# Nanobody substitutions against a ribonuclease P protein

The target is the ribonuclease P protein component of *Lactobacillus helveticus*.

Target sequence: MRKSYRVKSEKDFQQVFESGNSVANRAFVIYKVEKPENKHFRVGISVGKKVGHTAVARNRLKRYIRAVIDEEKLEIDPQVDFLIITRPYARNFDMVKVRKNLLHALALAHIIEEMPDEVEEN

Starting nanobody sequence: EVQLLESGGGEVQPGGSLRLSCAASGFTLSNGTTHWYRQAPGKQREWVSTIWRSGTTLYAESVKGRFTISRDNAKNTLYLQMSSLRAEDTAVYYCARRRRRYGEPAVWGQGTLVTVKP

Predicted structure:
């Protein structure tokens, strides 16, 4: 994921957190703010110590989250900044579970197309 | 059945204009994100433009200011208005839609040829 697509500063994180509306599922909280002047979206990713007790575990989850965002980048509305806050339920998720739960949360936040009502179980 | 059908291609002089259409059936265009791609002979397919569910649009740098993507929700049809056409715009133009379930291939049309004669 290109560095220009990242919310990098603490100030930028705080702005989205304070200004954005939030939605959540069991695994992720999504904060979103509309940015009409953006040329492309920006995303911030948070994986706390309650989600991953080691730096290796936290970095693995971040890599999975970034991979999902990279796969979806043409599907994501360019005129938003958003934060992905990982919840403890996502501890030890593999790529399949990260993708499923993150796509669901992004759809709830209207960042990507809504998933069909008959989403496959598991 | 989910289908996308492009039309409106043809031959045009440099500086000319064309309007491409992409008729969708089996799904509603306004419920998601739809794209235009093009492929020149011997080259890789390249992204041209996208329109999101919100109506937000984005363009490749090579076409910005010359091409306009739009959508007519009543006709379930995507458009690409092309103006100030150049020889390098010669390509087969495709519309595409990502399927809703992850891992499924994008829905592509068969393409419509645009030729800009020197």
């Amino acid at each position: 994921m290109r560095k220009s697509y990242r919310v990098k500063s603490e100030k930028d994180f705080q702005q989205v957190f304070e200004s954005g509306n939030s939605v959540a599922n069991r695994a992720f909280v999504i904060y979103k703010v509309e940015k009409p002047e953006n040329k492309h979206f920006r995303v911030g990713i948070s994986v706390g110590k309650k989600v991953g007790h080691t730096a290796v575990a936290r970095n693995r989850l971040k890599r999975y989250i970034r991979a999902v965002i990279d796969e979806e980048k043409l599907e994501i509305d360019p005129q938003v900044d958003f934060l992905i806050i990982t919840r403890p339920y996502a501890r030890n998720f593999d790529m399949v579970k990260v993708r499923k739960n993150l796509l669901h949360a992004l759809a709830l936040a209207h960042i990507i197309e809504e998933m069909p009502d008959e989403v496959e179980e598991n | 059945e989910v289908q996308l059908l492009e039309s409106g291609g043809g031959e045009v002089q440099p500086g000319g204009s064309l309007r491409l259409s992409c008729a969708a059936s089996g799904f509603t265009l306004s419920n998601g994100t739809t794209h235009w791609y093009r492929q020149a002979p011997g080259k890789q397919r390249e992204w041209v433009s996208t329109i999101w569910r919100s109506g937000t649009t984005l363009y490749a740098e090579s076409v910005k200011g010359r091409f306009t993507i739009s959508r007519d929700n009543a006709k379930n049809t995507l458009y690409l208005q092309m103006s100030s056409l150049r020889a390098e715009d010669t390509a087969v133009y495709y519309c595409a839609r990502r399927r809703r379930r992850y891992g499924e291939p994008a829905v592509w049309g068969q393409g419509t040829l645009v030729t800009v004669k020197p």

All structures and outcomes are computed rather than measured, with each substitution judged by how a prediction of the interface responds.

## CDR1 and CDR2

The first step, N31D in the binder's CDR1 (numbered sequentially, without an antibody scheme), is predicted to be slightly helpful. The starting design cannot be placed reliably on the target, whereas the variant docks with Asp31 just grazing target Glu113. A marginal contact between two acids does not explain the gain. The Asp31 design becomes the incumbent, against which the next substitution is compared.

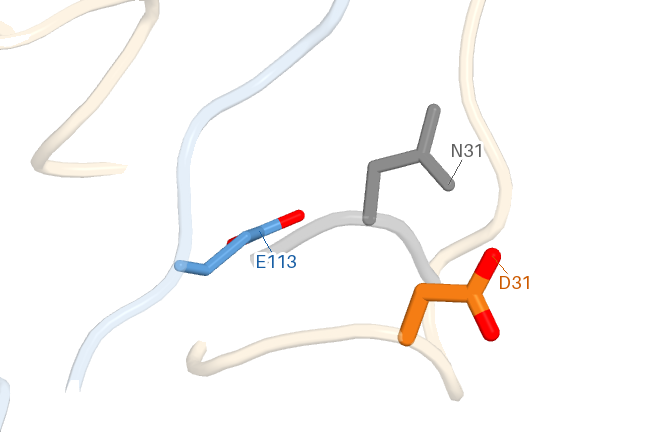
N31D beside target Glu113, with the old side chain in gray, the new one in orange and the target in blue. Dashes in these pictures mark polar contacts in a single prediction; some don't hold up in repeat predictions, and the text doesn't count them.

W52F, in CDR2, is predicted to be harmless, leaving the incumbent in place. Binder Trp52 hydrogen-bonds to the backbone of target Leu74 and Ile76, where a helix gives way to a loop, and rests against both residues as well as Asp77 and Pro78. Phenylalanine keeps similar packing but has no donor in its ring. The pose shifts, and a new bond from binder Arg98 to the backbone of target Glu71 may partly compensate.

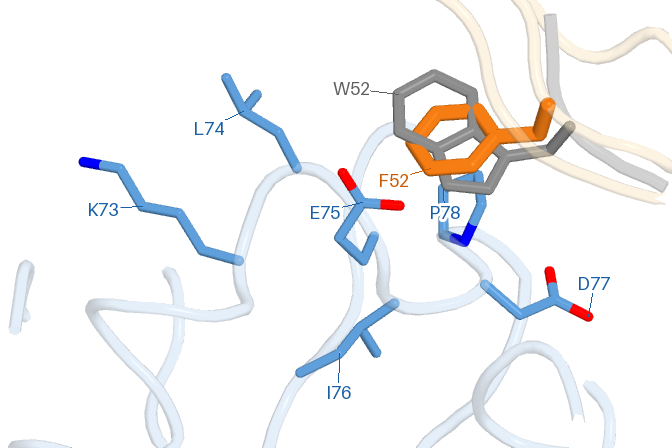
W52F with the target stretch from Lys73 to Pro78.

At the same position, W52R is predicted to be harmful and is dropped. The variant has no dependable placement. Although target acids lie nearby, a flexible, charged side chain probably cannot replace an aromatic ring against target Leu74 and Pro78.

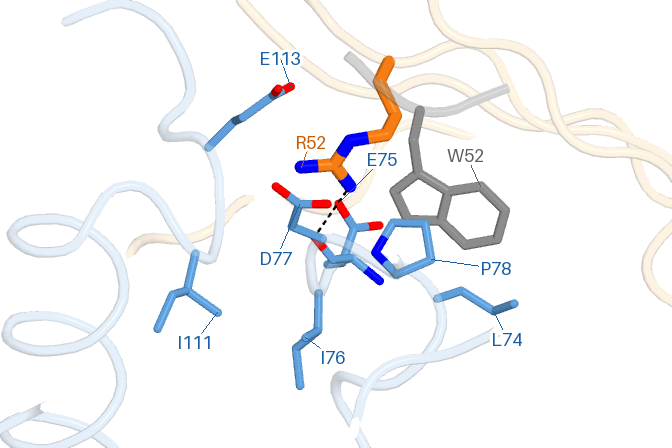
W52R with target Leu74 to Pro78, Ile111 and Glu113.

## CDR3 and the surface around target Leu74

The CDR3 substitution Y102H has a neutral predicted effect and is not kept. Binder Tyr102 lies against target Leu103, while the smaller histidine meets target Arg99 in a shifted pose. The binder gains contacts with target Glu113 and Gln79, but its Trp52 leaves target Asp77, apparently an even trade.

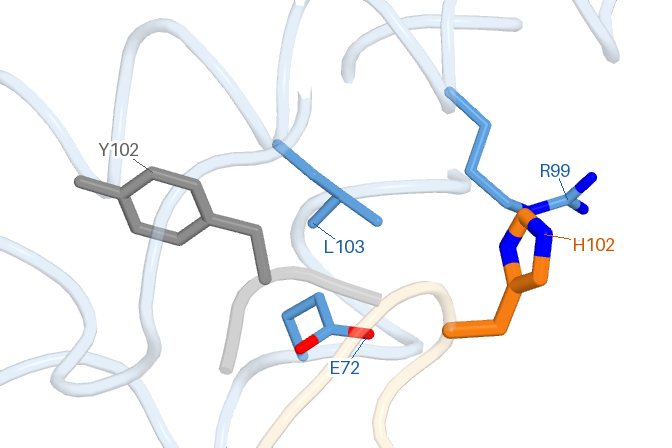
Y102H, with the old binder laid onto the new pose, near target Glu72, Arg99 and Leu103.

For T33A in CDR1, the prediction is no real change, so threonine stays. Binder Thr33 only brushes target Leu74, Glu75 and Glu113, and alanine settles against Glu75 as the binder moves. The threonine hydroxyl seems dispensable.

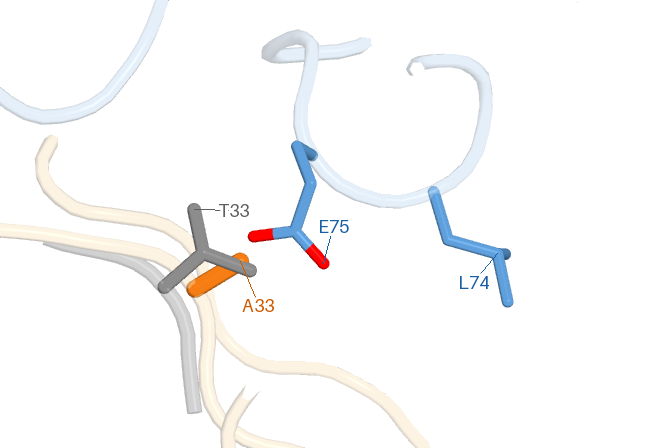
T33A beside target Leu74 and Glu75.

R99K, in CDR3, is predicted to be harmless but offers no advantage, and it is set aside. Binder Arg99 forms a salt bridge with Glu72 on the target helix. In a shifted pose, lysine pairs with target Glu120 instead, and binder Arg100 gains a salt bridge to target Asp117. This acidic surface appears to offer a positive charge alternative partners.

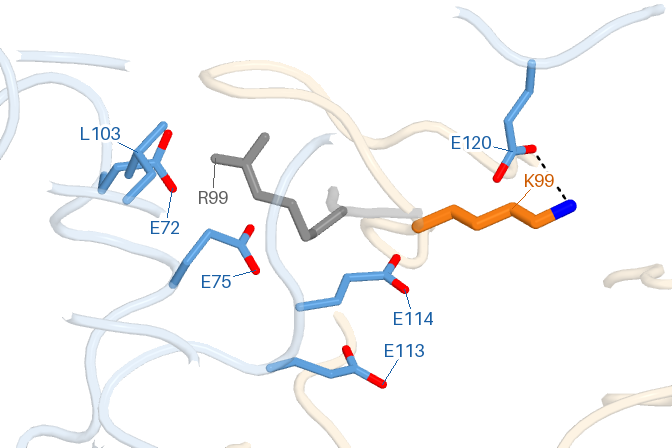
R99K among target residues including Glu72, Glu114 and Glu120.

The next step, T50M in CDR2, is predicted to be harmful and is discarded. Binder Thr50 makes only light contact with target Leu74, and with methionine the docking becomes uncertain. The longer side chain may not fit, although no reliable structure confirms this.

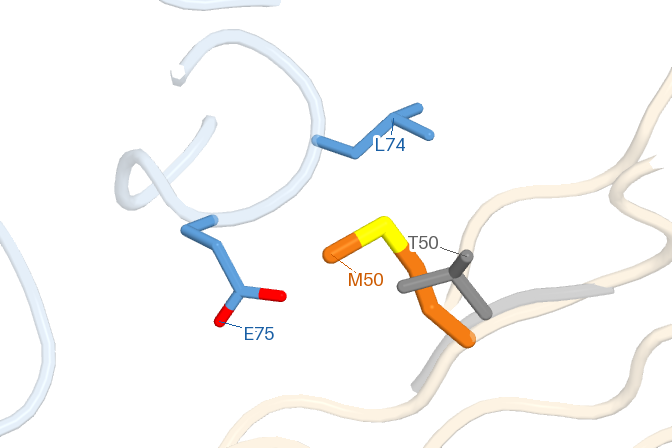
T50M beside target Leu74 and Glu75.

## The target loops at Glu113 and Asp77

R97Y in CDR3 is predicted to make little difference, and the incumbent stands. Binder Arg97 forms a salt bridge with target Glu113 and leans on Met115. Tyrosine keeps both partners, replacing the salt bridge with a hydrogen bond and packing, which suggests that the charge itself is not essential.

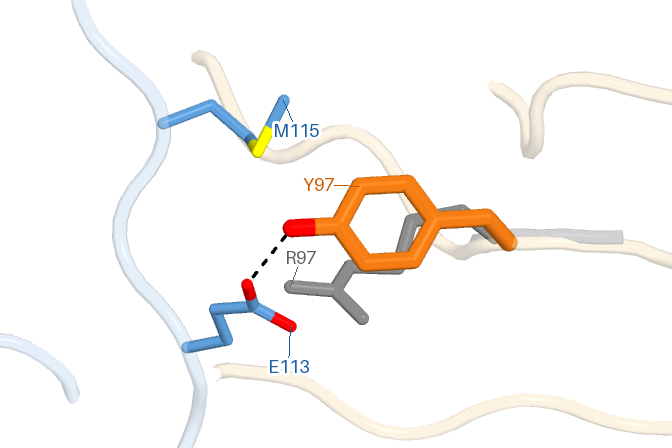
R97Y with target Glu113 and Met115.

In CDR1, G32H is predicted to be neutral and is not adopted. Glycine scarcely reaches target Glu113, whereas histidine hydrogen-bonds to it and also contacts target Pro116. The pose shifts, however: the salt bridge to Glu113 passes from binder Arg97 to Arg98, and binder Trp52 loses target Asp77. These rearrangements may cancel the local gain.

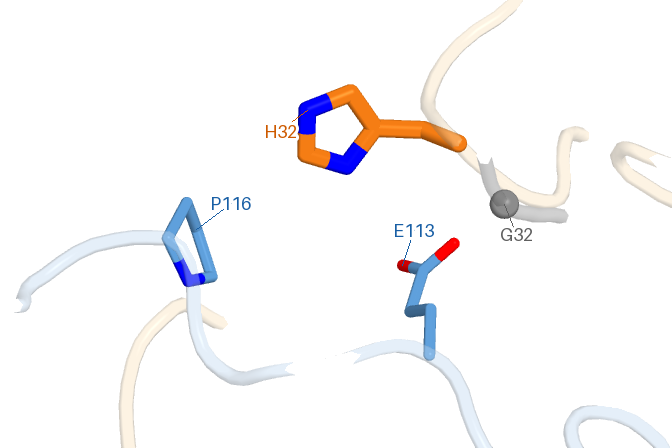
G32H with target Glu113 and Pro116.

S54T, in CDR2, comes out as harmless in the prediction, and serine is retained. Binder Ser54 sits at the edge of contact with target Asp77. Threonine adds a methyl group, but the variant's placement is too uncertain for contacts to explain the result.

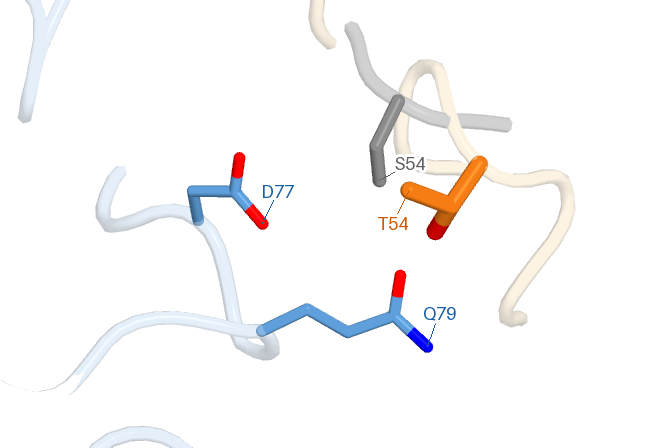
S54T near target Asp77 and Gln79.

No appreciable change is predicted for D31Y in CDR1, so Asp31 carries forward. Aspartate only skims target Glu113, and the tyrosine variant has no trustworthy pose. Similar outcomes for such different side chains argue against a specific need for negative charge here.

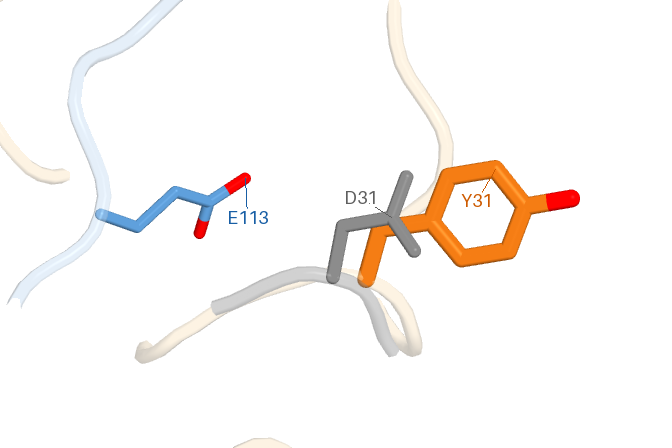
D31Y near target Glu113.

T33W, also in CDR1, is predicted to be harmful and is rejected. Threonine's faint contacts with target Leu74, Glu75 and Glu113 give way to an unresolved binding mode. Since alanine is tolerated, the likely problem is too little room for an indole ring.

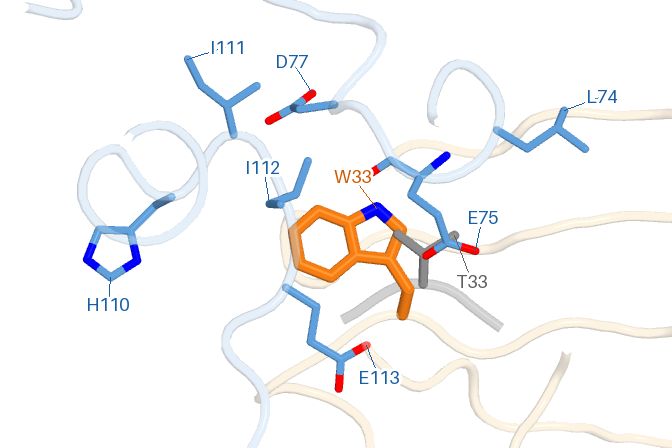
T33W with target Leu74, Glu75, Asp77 and His110 to Glu113.

## The target stretch from Leu74 to Gln79

T56L, in CDR2, is predicted to be helpful and joins N31D in the incumbent. Binder Thr56 touches target Pro78 and hydrogen-bonds to Gln79. Leucine gives up that bond, keeps Pro78 and reaches Lys39 in another target loop. Nonpolar contact with the proline ring and the lysine's carbon chain plausibly outweighs the losses, which include binder Trp52's packing against target Ile76 and Asp77 as the pose shifts.

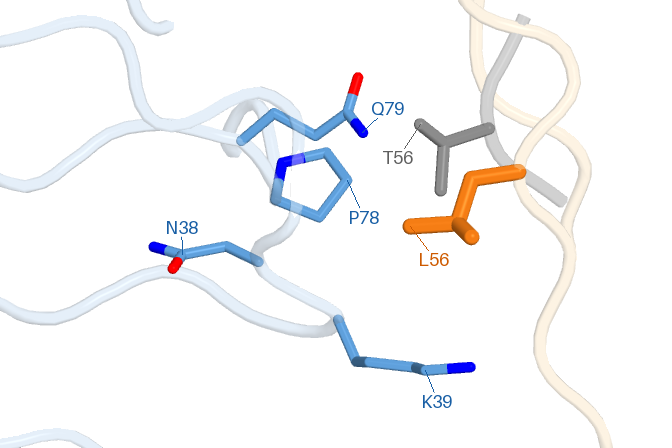
T56L with target Asn38, Lys39, Pro78 and Gln79.

On this incumbent, W52F is predicted to be harmful, and tryptophan stays. Phenylalanine again lies along target Leu74, Glu75, Ile76 and Pro78 without the backbone hydrogen bonds. This time the shift also separates binder Leu56 from target Lys39. That may be why a previously neutral substitution now has a cost: Trp52 could be holding the pose that suits Leu56.

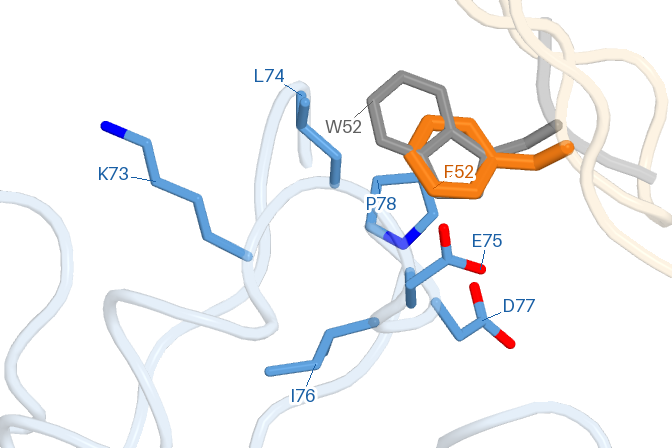
W52F with target residues Lys73 through Pro78.

Repeating T33A with Leu56 present is predicted to be harmless, and the incumbent is unchanged. Alanine, like threonine, hardly meets target Leu74 and Glu75. The altered pose brings binder Val2 onto target Glu118 and binder Phe27 onto target Met115. It also puts binder Asp31 close to target Glu113, where repulsion may offset the added packing.

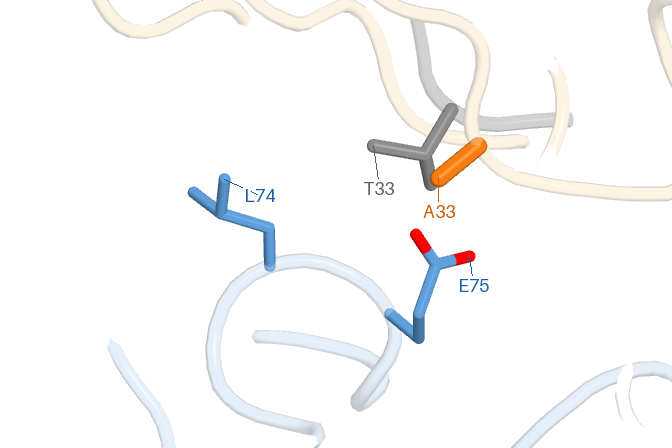
T33A with target Leu74 and Glu75.

S54Q, in CDR2, is predicted to be helpful and is carried forward. In the incumbent, Ser54 only glances off target Gln79, whereas glutamine hydrogen-bonds to target Asp77. Its longer reach may supply what serine and threonine lack. Elsewhere, binder Phe27 gains contact with target Met115 and binder Arg97 loses its salt bridge to target Glu113, so the new bond may not be the whole explanation.

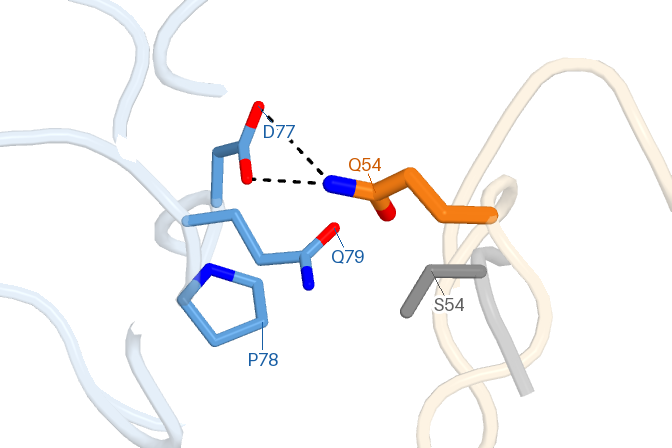
S54Q with target Asp77, Pro78 and Gln79.

## The whole interface

The best design combines N31D, S54Q and T56L. It is predicted to be far better than the start, with moderate confidence in the modelled interface.

Final nanobody sequence: EVQLLESGGGEVQPGGSLRLSCAASGFTLSDGTTHWYRQAPGKQREWVSTIWRQGLTLYAESVKGRFTISRDNAKNTLYLQMSSLRAEDTAVYYCARRRRRYGEPAVWGQGTLVTVKP

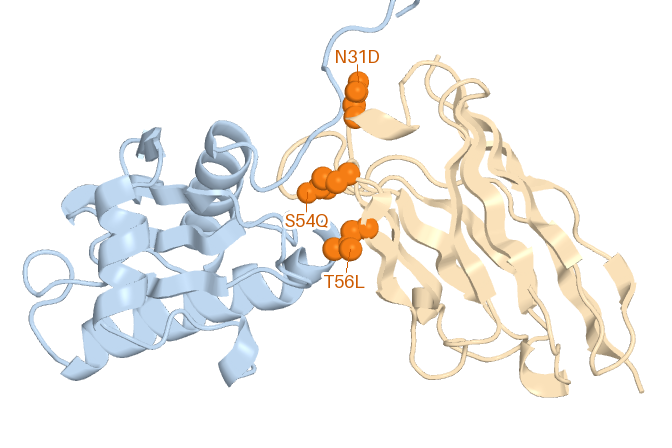
The final complex, with the target in pale blue, the binder in pale orange and the side chains that differ from the start as orange spheres.

The predictions favor a binder that covers the target's helix end and adjoining loop, from Leu74 to Pro78. Tryptophan suits binder position 52, combining aromatic packing with hydrogen bonding to the target backbone. Leucine at 56 spans target Lys39 and Pro78, and glutamine at 54 reaches target Asp77. Binder His35 and Trp47 add packing around target Leu74, and His35 also hydrogen-bonds to target Glu75.

Around this patch, the modelled interface pairs positive side chains with target acids: binder Arg53 with Asp77 and Glu113, binder Arg98 with Glu75, binder Arg99 with Glu72, and binder Arg101 with Asp117. Binder Val2, Phe27, Arg97 and Arg100 gather around target Met115, while binder Tyr102 rests on target His104. The CDR3 positions tested are tolerant, accepting tyrosine at 97, lysine at 99 or histidine at 102 without gain.

The predictions favor keeping binder position 33 small and retaining threonine at 50. They argue against tryptophan at 33, methionine at 50, arginine at 52 and, once Leu56 is present, phenylalanine at 52.